Nanobody design against an HPt domain protein

The target is an HPt domain-containing protein from Bacteroidota, possibly a single domain of it: MVDRNNFRETYQIFDQDVIIEIINIYIDEYPEKLEKLARNIQERDLKSLRFNVHNLKGVLSNFSAPEAFEMIRNFEKMVVDLLEGNIQDLDETVFENQLSEIKTAVIKVGEELKTIKQEMEKGEFNFHPNG

The starting nanobody, numbered sequentially along the chain like the target: QVQLQESGGGLVQAGGSLRLSCAASGHTSDLNAAGWFRQAPGKEREFVGAIILSFGAASYADSVKDRFTISRDNAKNTVYLEMNNLKPEDTAVYYCAAFRPTYISSGGSKFITYWGQGTQVTVSS

All structures and effects described here come from computer predictions, and none has been measured.

1. With A57L in CDR2, predicted affinity rises. The alanine only grazes the target's F14, V18, E21 and I22, whereas leucine settles against E21, probably using the hydrocarbon stretch of the glutamate side chain. The binder's S109 also gains a hydrogen bond to target D3. This design becomes the incumbent, the best so far and the base for the next trial.

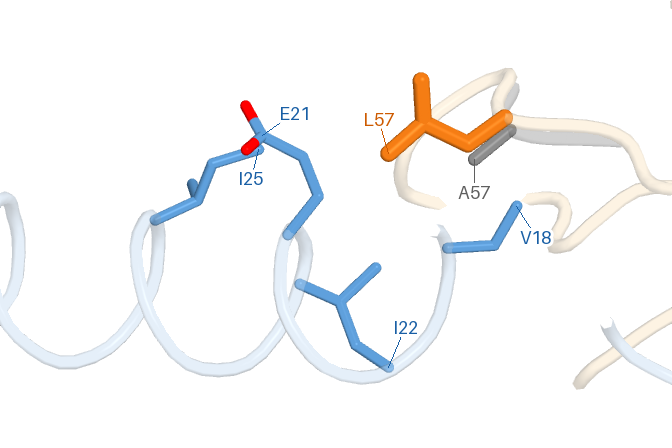
A57L near target V18, E21, I22 and I25, with the old side chain in gray, the new one in orange and target residues in blue. Here and below, any dashes link polar atoms that lie close in one sampled model; the text follows the consensus of the predictions, so the two can differ.

2. F99H in CDR3 leaves predicted affinity about the same. Phenylalanine rests on the target's I13, while the more polar histidine finds no lasting partner, and the binder's A50 loses I13 as well. These contacts seem to matter little, perhaps because the binder's F47 still covers I13. The incumbent stays.

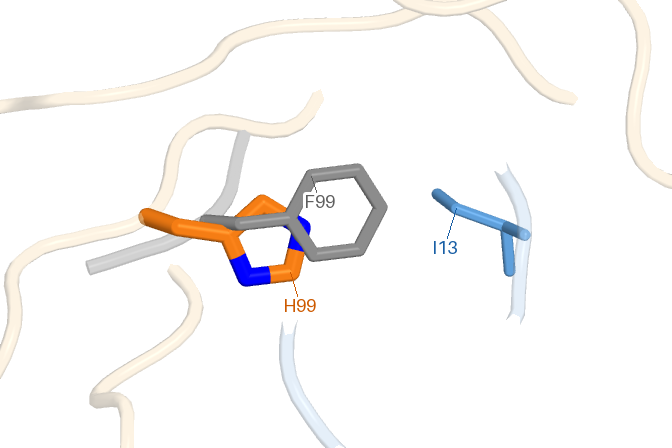
F99H beside target I13.

3. Predicted affinity rises with F111L, also in CDR3. The phenylalanine lies against target T10, and the leucine reaches both E9 and T10. A smaller, branched side chain may fit this helix surface better than a flat ring does. The binder's S109 also picks up a hydrogen bond to target N6. L111 joins the incumbent.

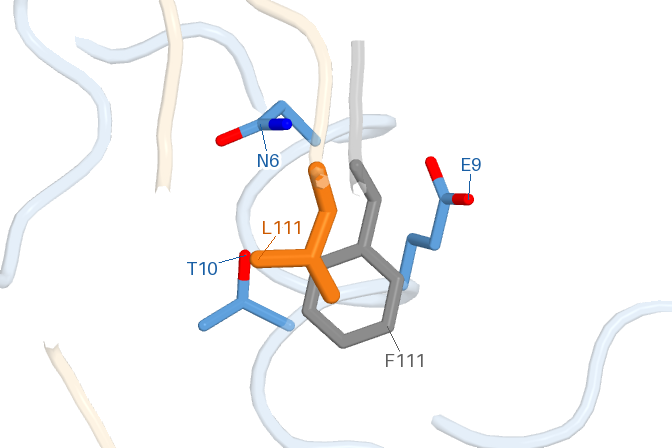
F111L with target N6, E9 and T10.

4. S54T, F55L and L57T go into CDR2 together, and predicted affinity falls sharply. T54 forms a hydrogen bond to target N62, which serine only brushed. But where F55 spanned the target's I22, I25, N62 and F63, leucine holds only I22, and T57 trades E21 for V18. The binder's N32 also loses its hydrogen bonds to Y11 and N62, and S59 stops packing against D15. Thinner hydrophobic packing is a plausible cause, though this trial cannot apportion the blame. All three mutations are dropped.

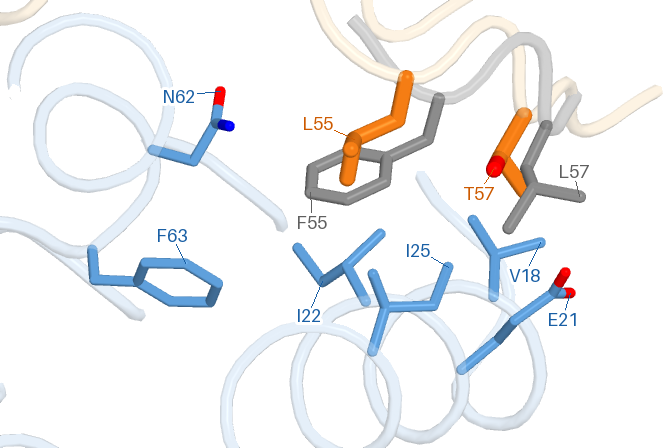
F55L and L57T among target V18, E21, I22, I25, N62 and F63.

5. The combination A50M, S54L and S59I brings a steep fall in predicted affinity. The nanobody sits in a different pose. M50 contacts target F14 and I22 instead of I13 and F14. L54 meets G58 and V59, with a backbone hydrogen bond to the target's N55. I59 lies on E21, I22 and I25, having left F14 and the hydrogen bond that serine made to the backbone of D15. The larger side chains may not fit the original arrangement, but none can be singled out, and the incumbent is unchanged.

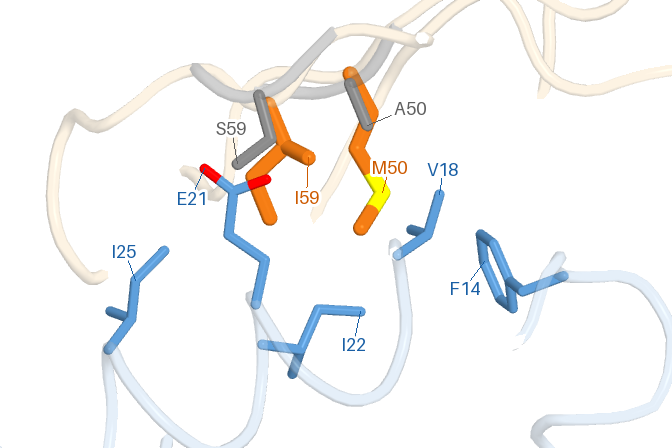
S59I and A50M with target F14, V18, E21, I22 and I25, the old binder superimposed on the new pose.

6. When D30N, S54L and P101Q are made together, predicted affinity rises. In CDR3, proline barely reached target S61, whereas the glutamine amide hydrogen-bonds to N6 and T10. L54 finds a hydrophobic partner in target V59. N30, in CDR1, only skims S61 and F69, where aspartate had no stable contact. The binder's Y103 gains packing against S61, while S109 gives up its hydrogen bond to N6. The new contacts at 54 and 101 could both contribute, but the credit belongs to the set, and all three are carried forward.

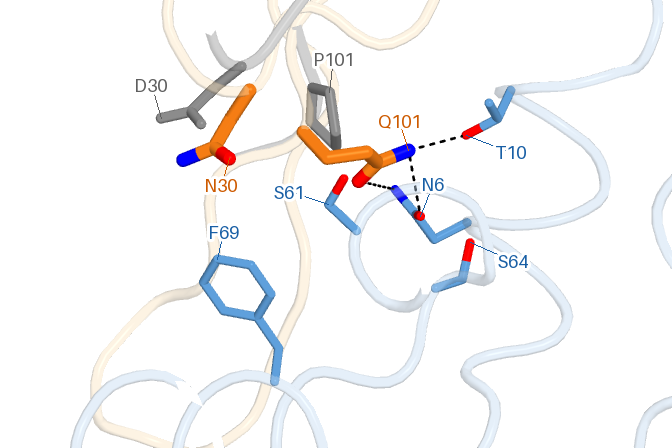
P101Q and D30N with target N6, T10, S61, S64 and F69.

7. Predicted affinity falls on adding N32H, A58V and S109T. In CDR1, H32 keeps asparagine's hydrogen bond to target N62 but loses the one to Y11, leaning on T10 and Y11 instead. V58, like alanine, hardly reaches V18. T109 keeps contact with N6 and adds P66 and a hydrogen bond to D3. Elsewhere, the binder's A50 loses I13 and L111 loses T10. The bulkier residues may nudge their neighbors out of place, though the cause is not isolated. The mutations are discarded.

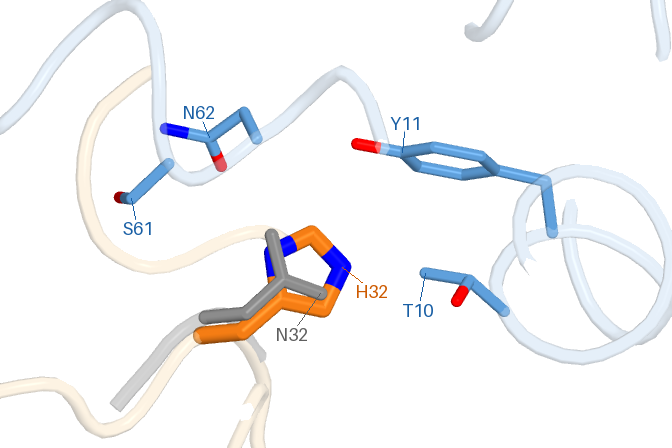
N32H with target T10, Y11, S61 and N62.

8. Y103K in CDR3 makes no real difference to predicted affinity. Tyrosine covers the target's S61, S64, P66 and F69 and hydrogen-bonds to the backbone of S61, while lysine retains only P66. Other binder residues may compensate: N30 moves against S61, Q101 packs against T10, and N32 gains a bond to the S61 backbone while losing its bond to Y11. The incumbent keeps Y103.

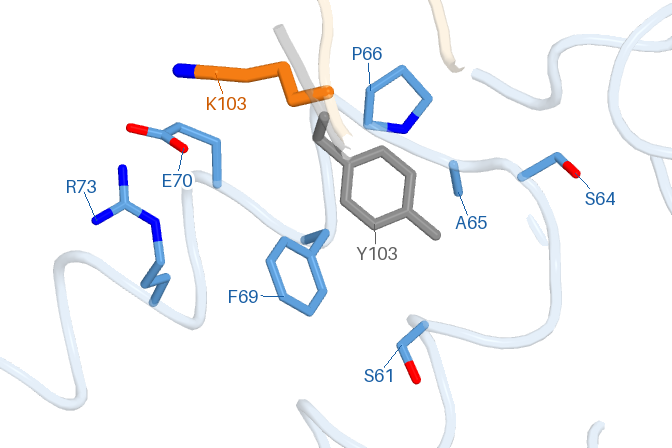
Y103K with target S61, S64, P66, F69, E70 and R73.

9. After G108T in CDR3, predicted affinity holds steady. Glycine just brushes target P66, and threonine adds only a glancing approach to D3. With no firm contact gained, the incumbent stands.

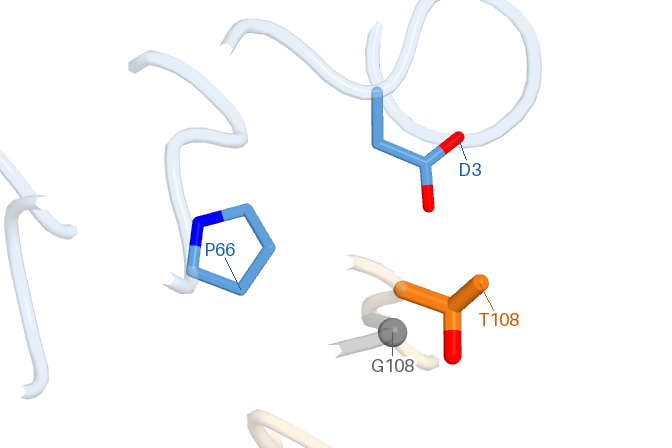
G108T near target D3 and P66.

10. G108L also leaves predicted affinity essentially unchanged. Leucine skims the same target residues, D3 and P66. Since neither a polar nor a hydrophobic side chain makes a difference, this position probably lies at the rim of the interface. G108 remains.

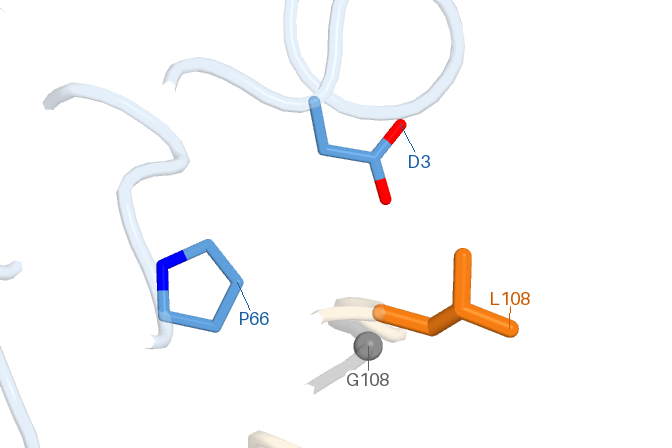
G108L near target D3 and P66.

11. With I52G in CDR2, predicted affinity falls a long way. Isoleucine nestles among the target's Y11, F14 and I22, and glycine leaves only a faint contact with F14. The binder's F55 also comes away from N62 and F63, and N32 swaps Y11 for the S61 backbone. New packing by L54 on N62 and Q101 on T10 does not make up for it. I52 apparently both fills a hydrophobic hollow and supports the loop around it, and it stays.

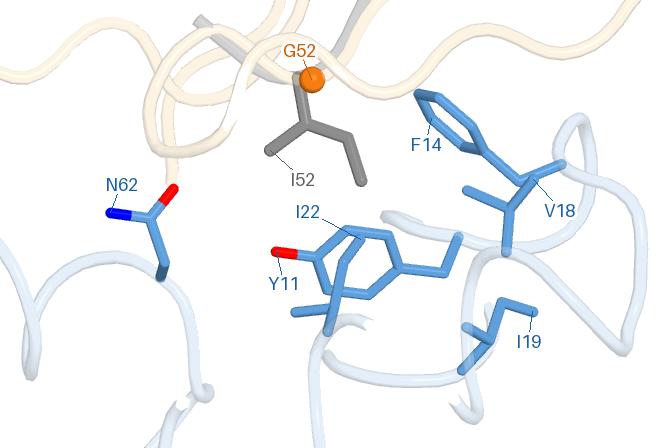
I52G among target Y11, F14, V18, I19, I22 and N62.

12. F55L, this time alone, makes predicted affinity fall sharply. Leucine still contacts target I22 and I25 but no longer reaches N62 or F63. The binder's N32 again shifts from Y11 to the S61 backbone, and Q101 gains packing and a hydrogen bond at S64. Hydrophobicity alone seems insufficient here, where the broad ring bridges two stretches of the target. This mutation could by itself account for the fall in trial 4. F55 is retained.

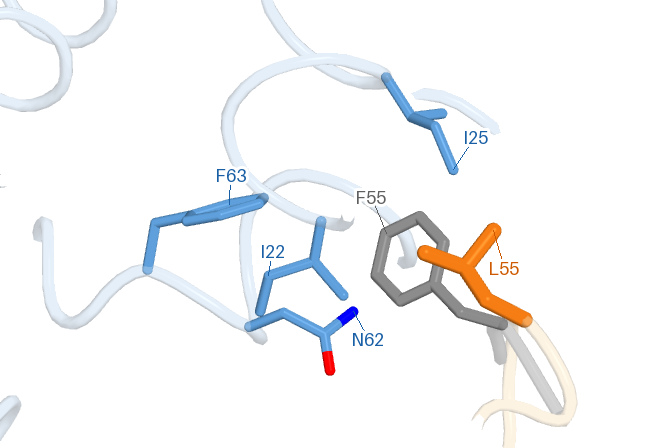
F55L with target I22, I25, N62 and F63.

13. Predicted affinity barely moves with S109F in CDR3. Serine rests against target N6. Phenylalanine hydrogen-bonds to N6 through its backbone and spreads over S61, S64, P66 and F69, and the binder's L54 gains N62. However, Y103 leaves S61 and S64 and engages E70. The two rings appear to compete for one surface, so the new contacts largely replace old ones. The incumbent keeps S109.

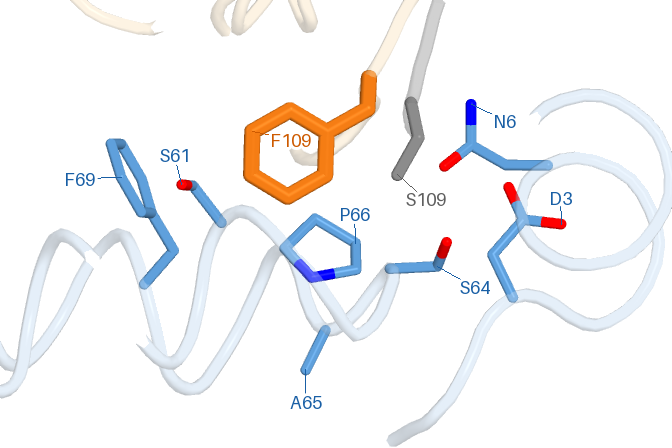
S109F with target D3, N6, S61, S64, P66 and F69.

14. Q101N has no appreciable effect on predicted affinity. Asparagine is one carbon shorter, yet it preserves the hydrogen bonds to target N6 and T10. Either amide seems to serve, and Q101 stays.

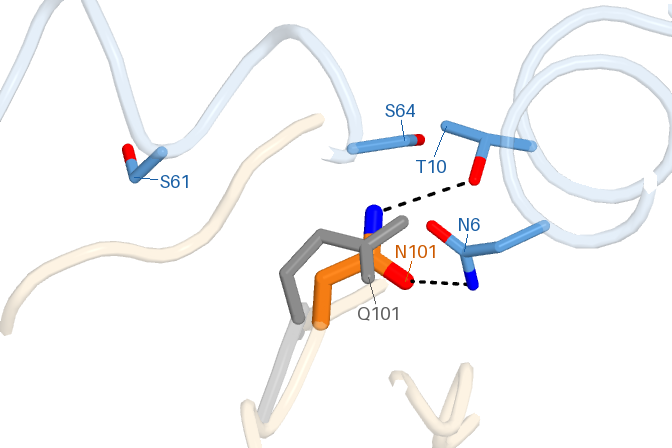
Q101N with target N6, T10, S61 and S64.

15. For Y103F, predicted affinity stays level. Removing the hydroxyl costs the hydrogen bond to the backbone of target S61, while the ring still covers S61, S64, P66 and F69. That bond appears dispensable, in line with the tolerance of lysine in trial 8. The incumbent is unchanged.

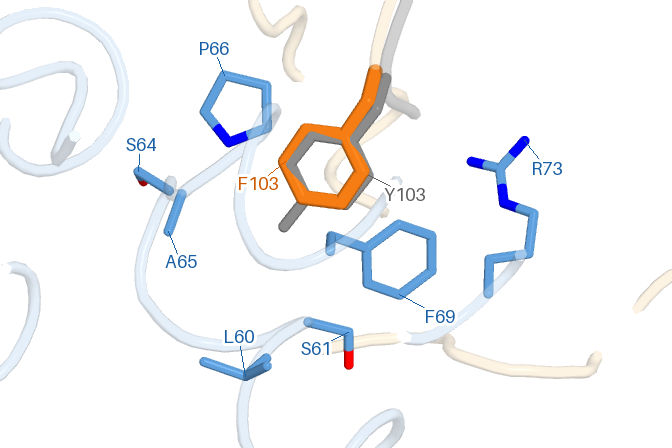
Y103F with target L60, S61, S64, P66, F69 and R73.

16. I51V in CDR2 leaves predicted affinity where it was. Both side chains only graze target F14, and the binder's A50 loses I13, as it did without penalty in trial 2. Unlike its neighbor I52, this residue seems to do little at the interface. I51 is kept.

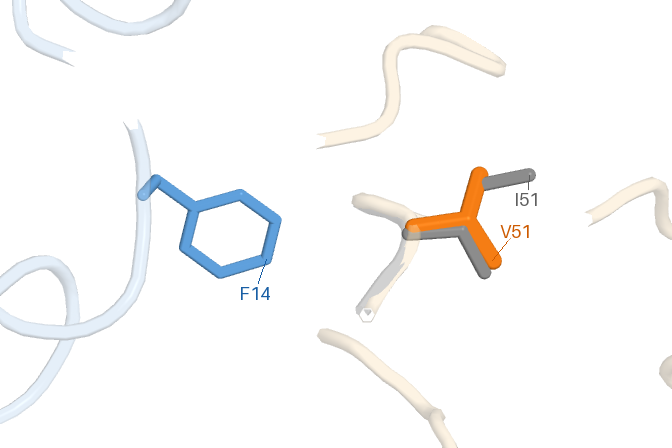
I51V near target F14.

17. L57A, S59A and S105P together produce a large fall in predicted affinity. Alanine at 57 gives up the contact with target E21, undoing trial 1. A59 still meets F14 but loses D15, including the hydrogen bond to its backbone. In CDR3, P105 makes no stable contact where serine brushed E70. The binder's Y103 also loses packing on S61 and N32 loses Y11, despite new hydrogen bonds from N32 to S61 and from Q101 to S64. Trial 1 suggests that L57A contributes, but the other shares are unknown. None is kept.

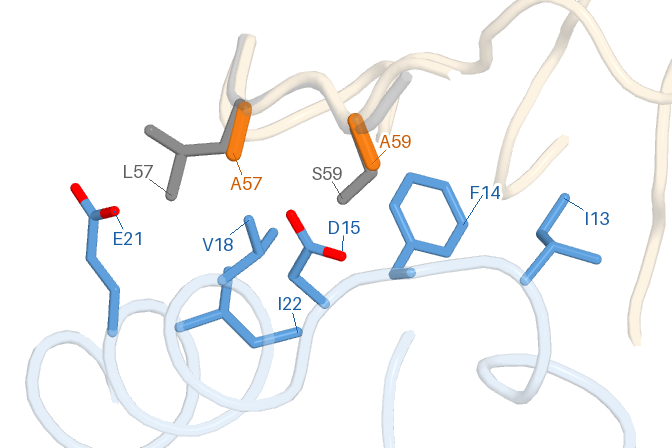
S59A and L57A with target I13, F14, D15, V18, E21 and I22.

18. Predicted affinity is about the same with G107L in CDR3. Glycine lies just within reach of target P66, and leucine makes no consistent contact, so the added bulk probably points into solvent. The incumbent stays.

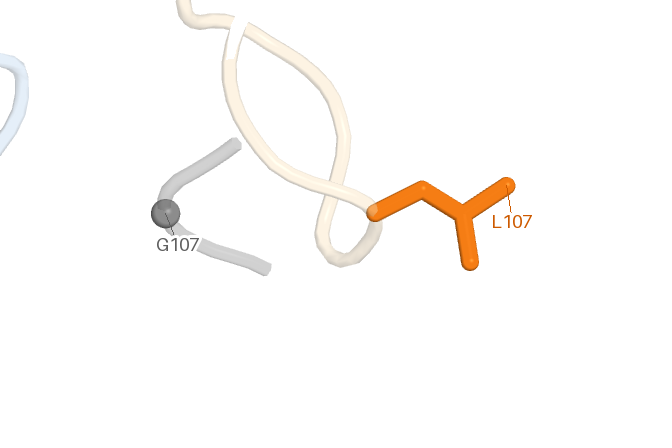
G107L, with the old binder superimposed on the new pose and no target residue close enough to draw.

The best design overall is the incumbent from trial 6, carrying D30N, S54L, A57L, P101Q and F111L. Its interface is modelled with confidence, and its predicted affinity is far above that of the starting nanobody: QVQLQESGGGLVQAGGSLRLSCAASGHTSNLNAAGWFRQAPGKEREFVGAIILLFGLASYADSVKDRFTISRDNAKNTVYLEMNNLKPEDTAVYYCAAFRQTYISSGGSKLITYWGQGTQVTVSS

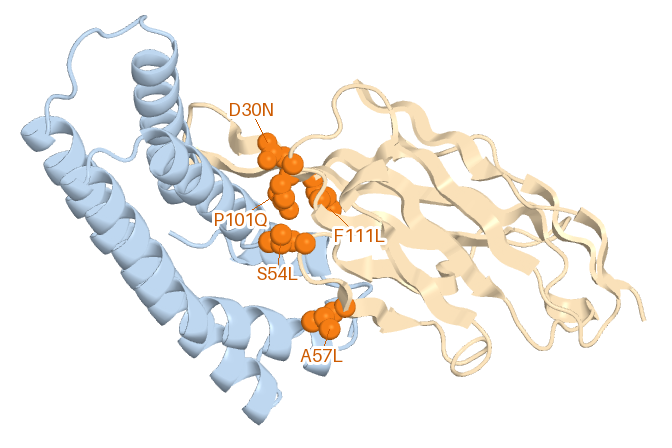
The whole final complex, with the target in pale blue, the binder in pale orange and the side chains that differ from the start as orange spheres.

For this target, the predictions favor a closely fitted hydrophobic CDR2. Binder position 52 needs a side chain like isoleucine to fill the space by the target's Y11, F14 and I22, and position 55 needs the reach of phenylalanine to span I22, I25, N62 and F63. Leucine is favored at 57, against target E21, and at 111, against E9 and T10.

Support for the rest comes from combined mutations. It points to leucine at binder position 54 against target V59, an amide at 101 for N6 and T10, and keeping N32, a small A50, and S59 with its bond to the target's D15 backbone. Binder positions 51, 99, 103, 107, 108 and 109 accept the single substitutions tried, without predicted gain. The main things to avoid are shrinking 52 or 55 and enlarging 50 and 59 together, and extra bulk at the rim of CDR3 appears to buy nothing.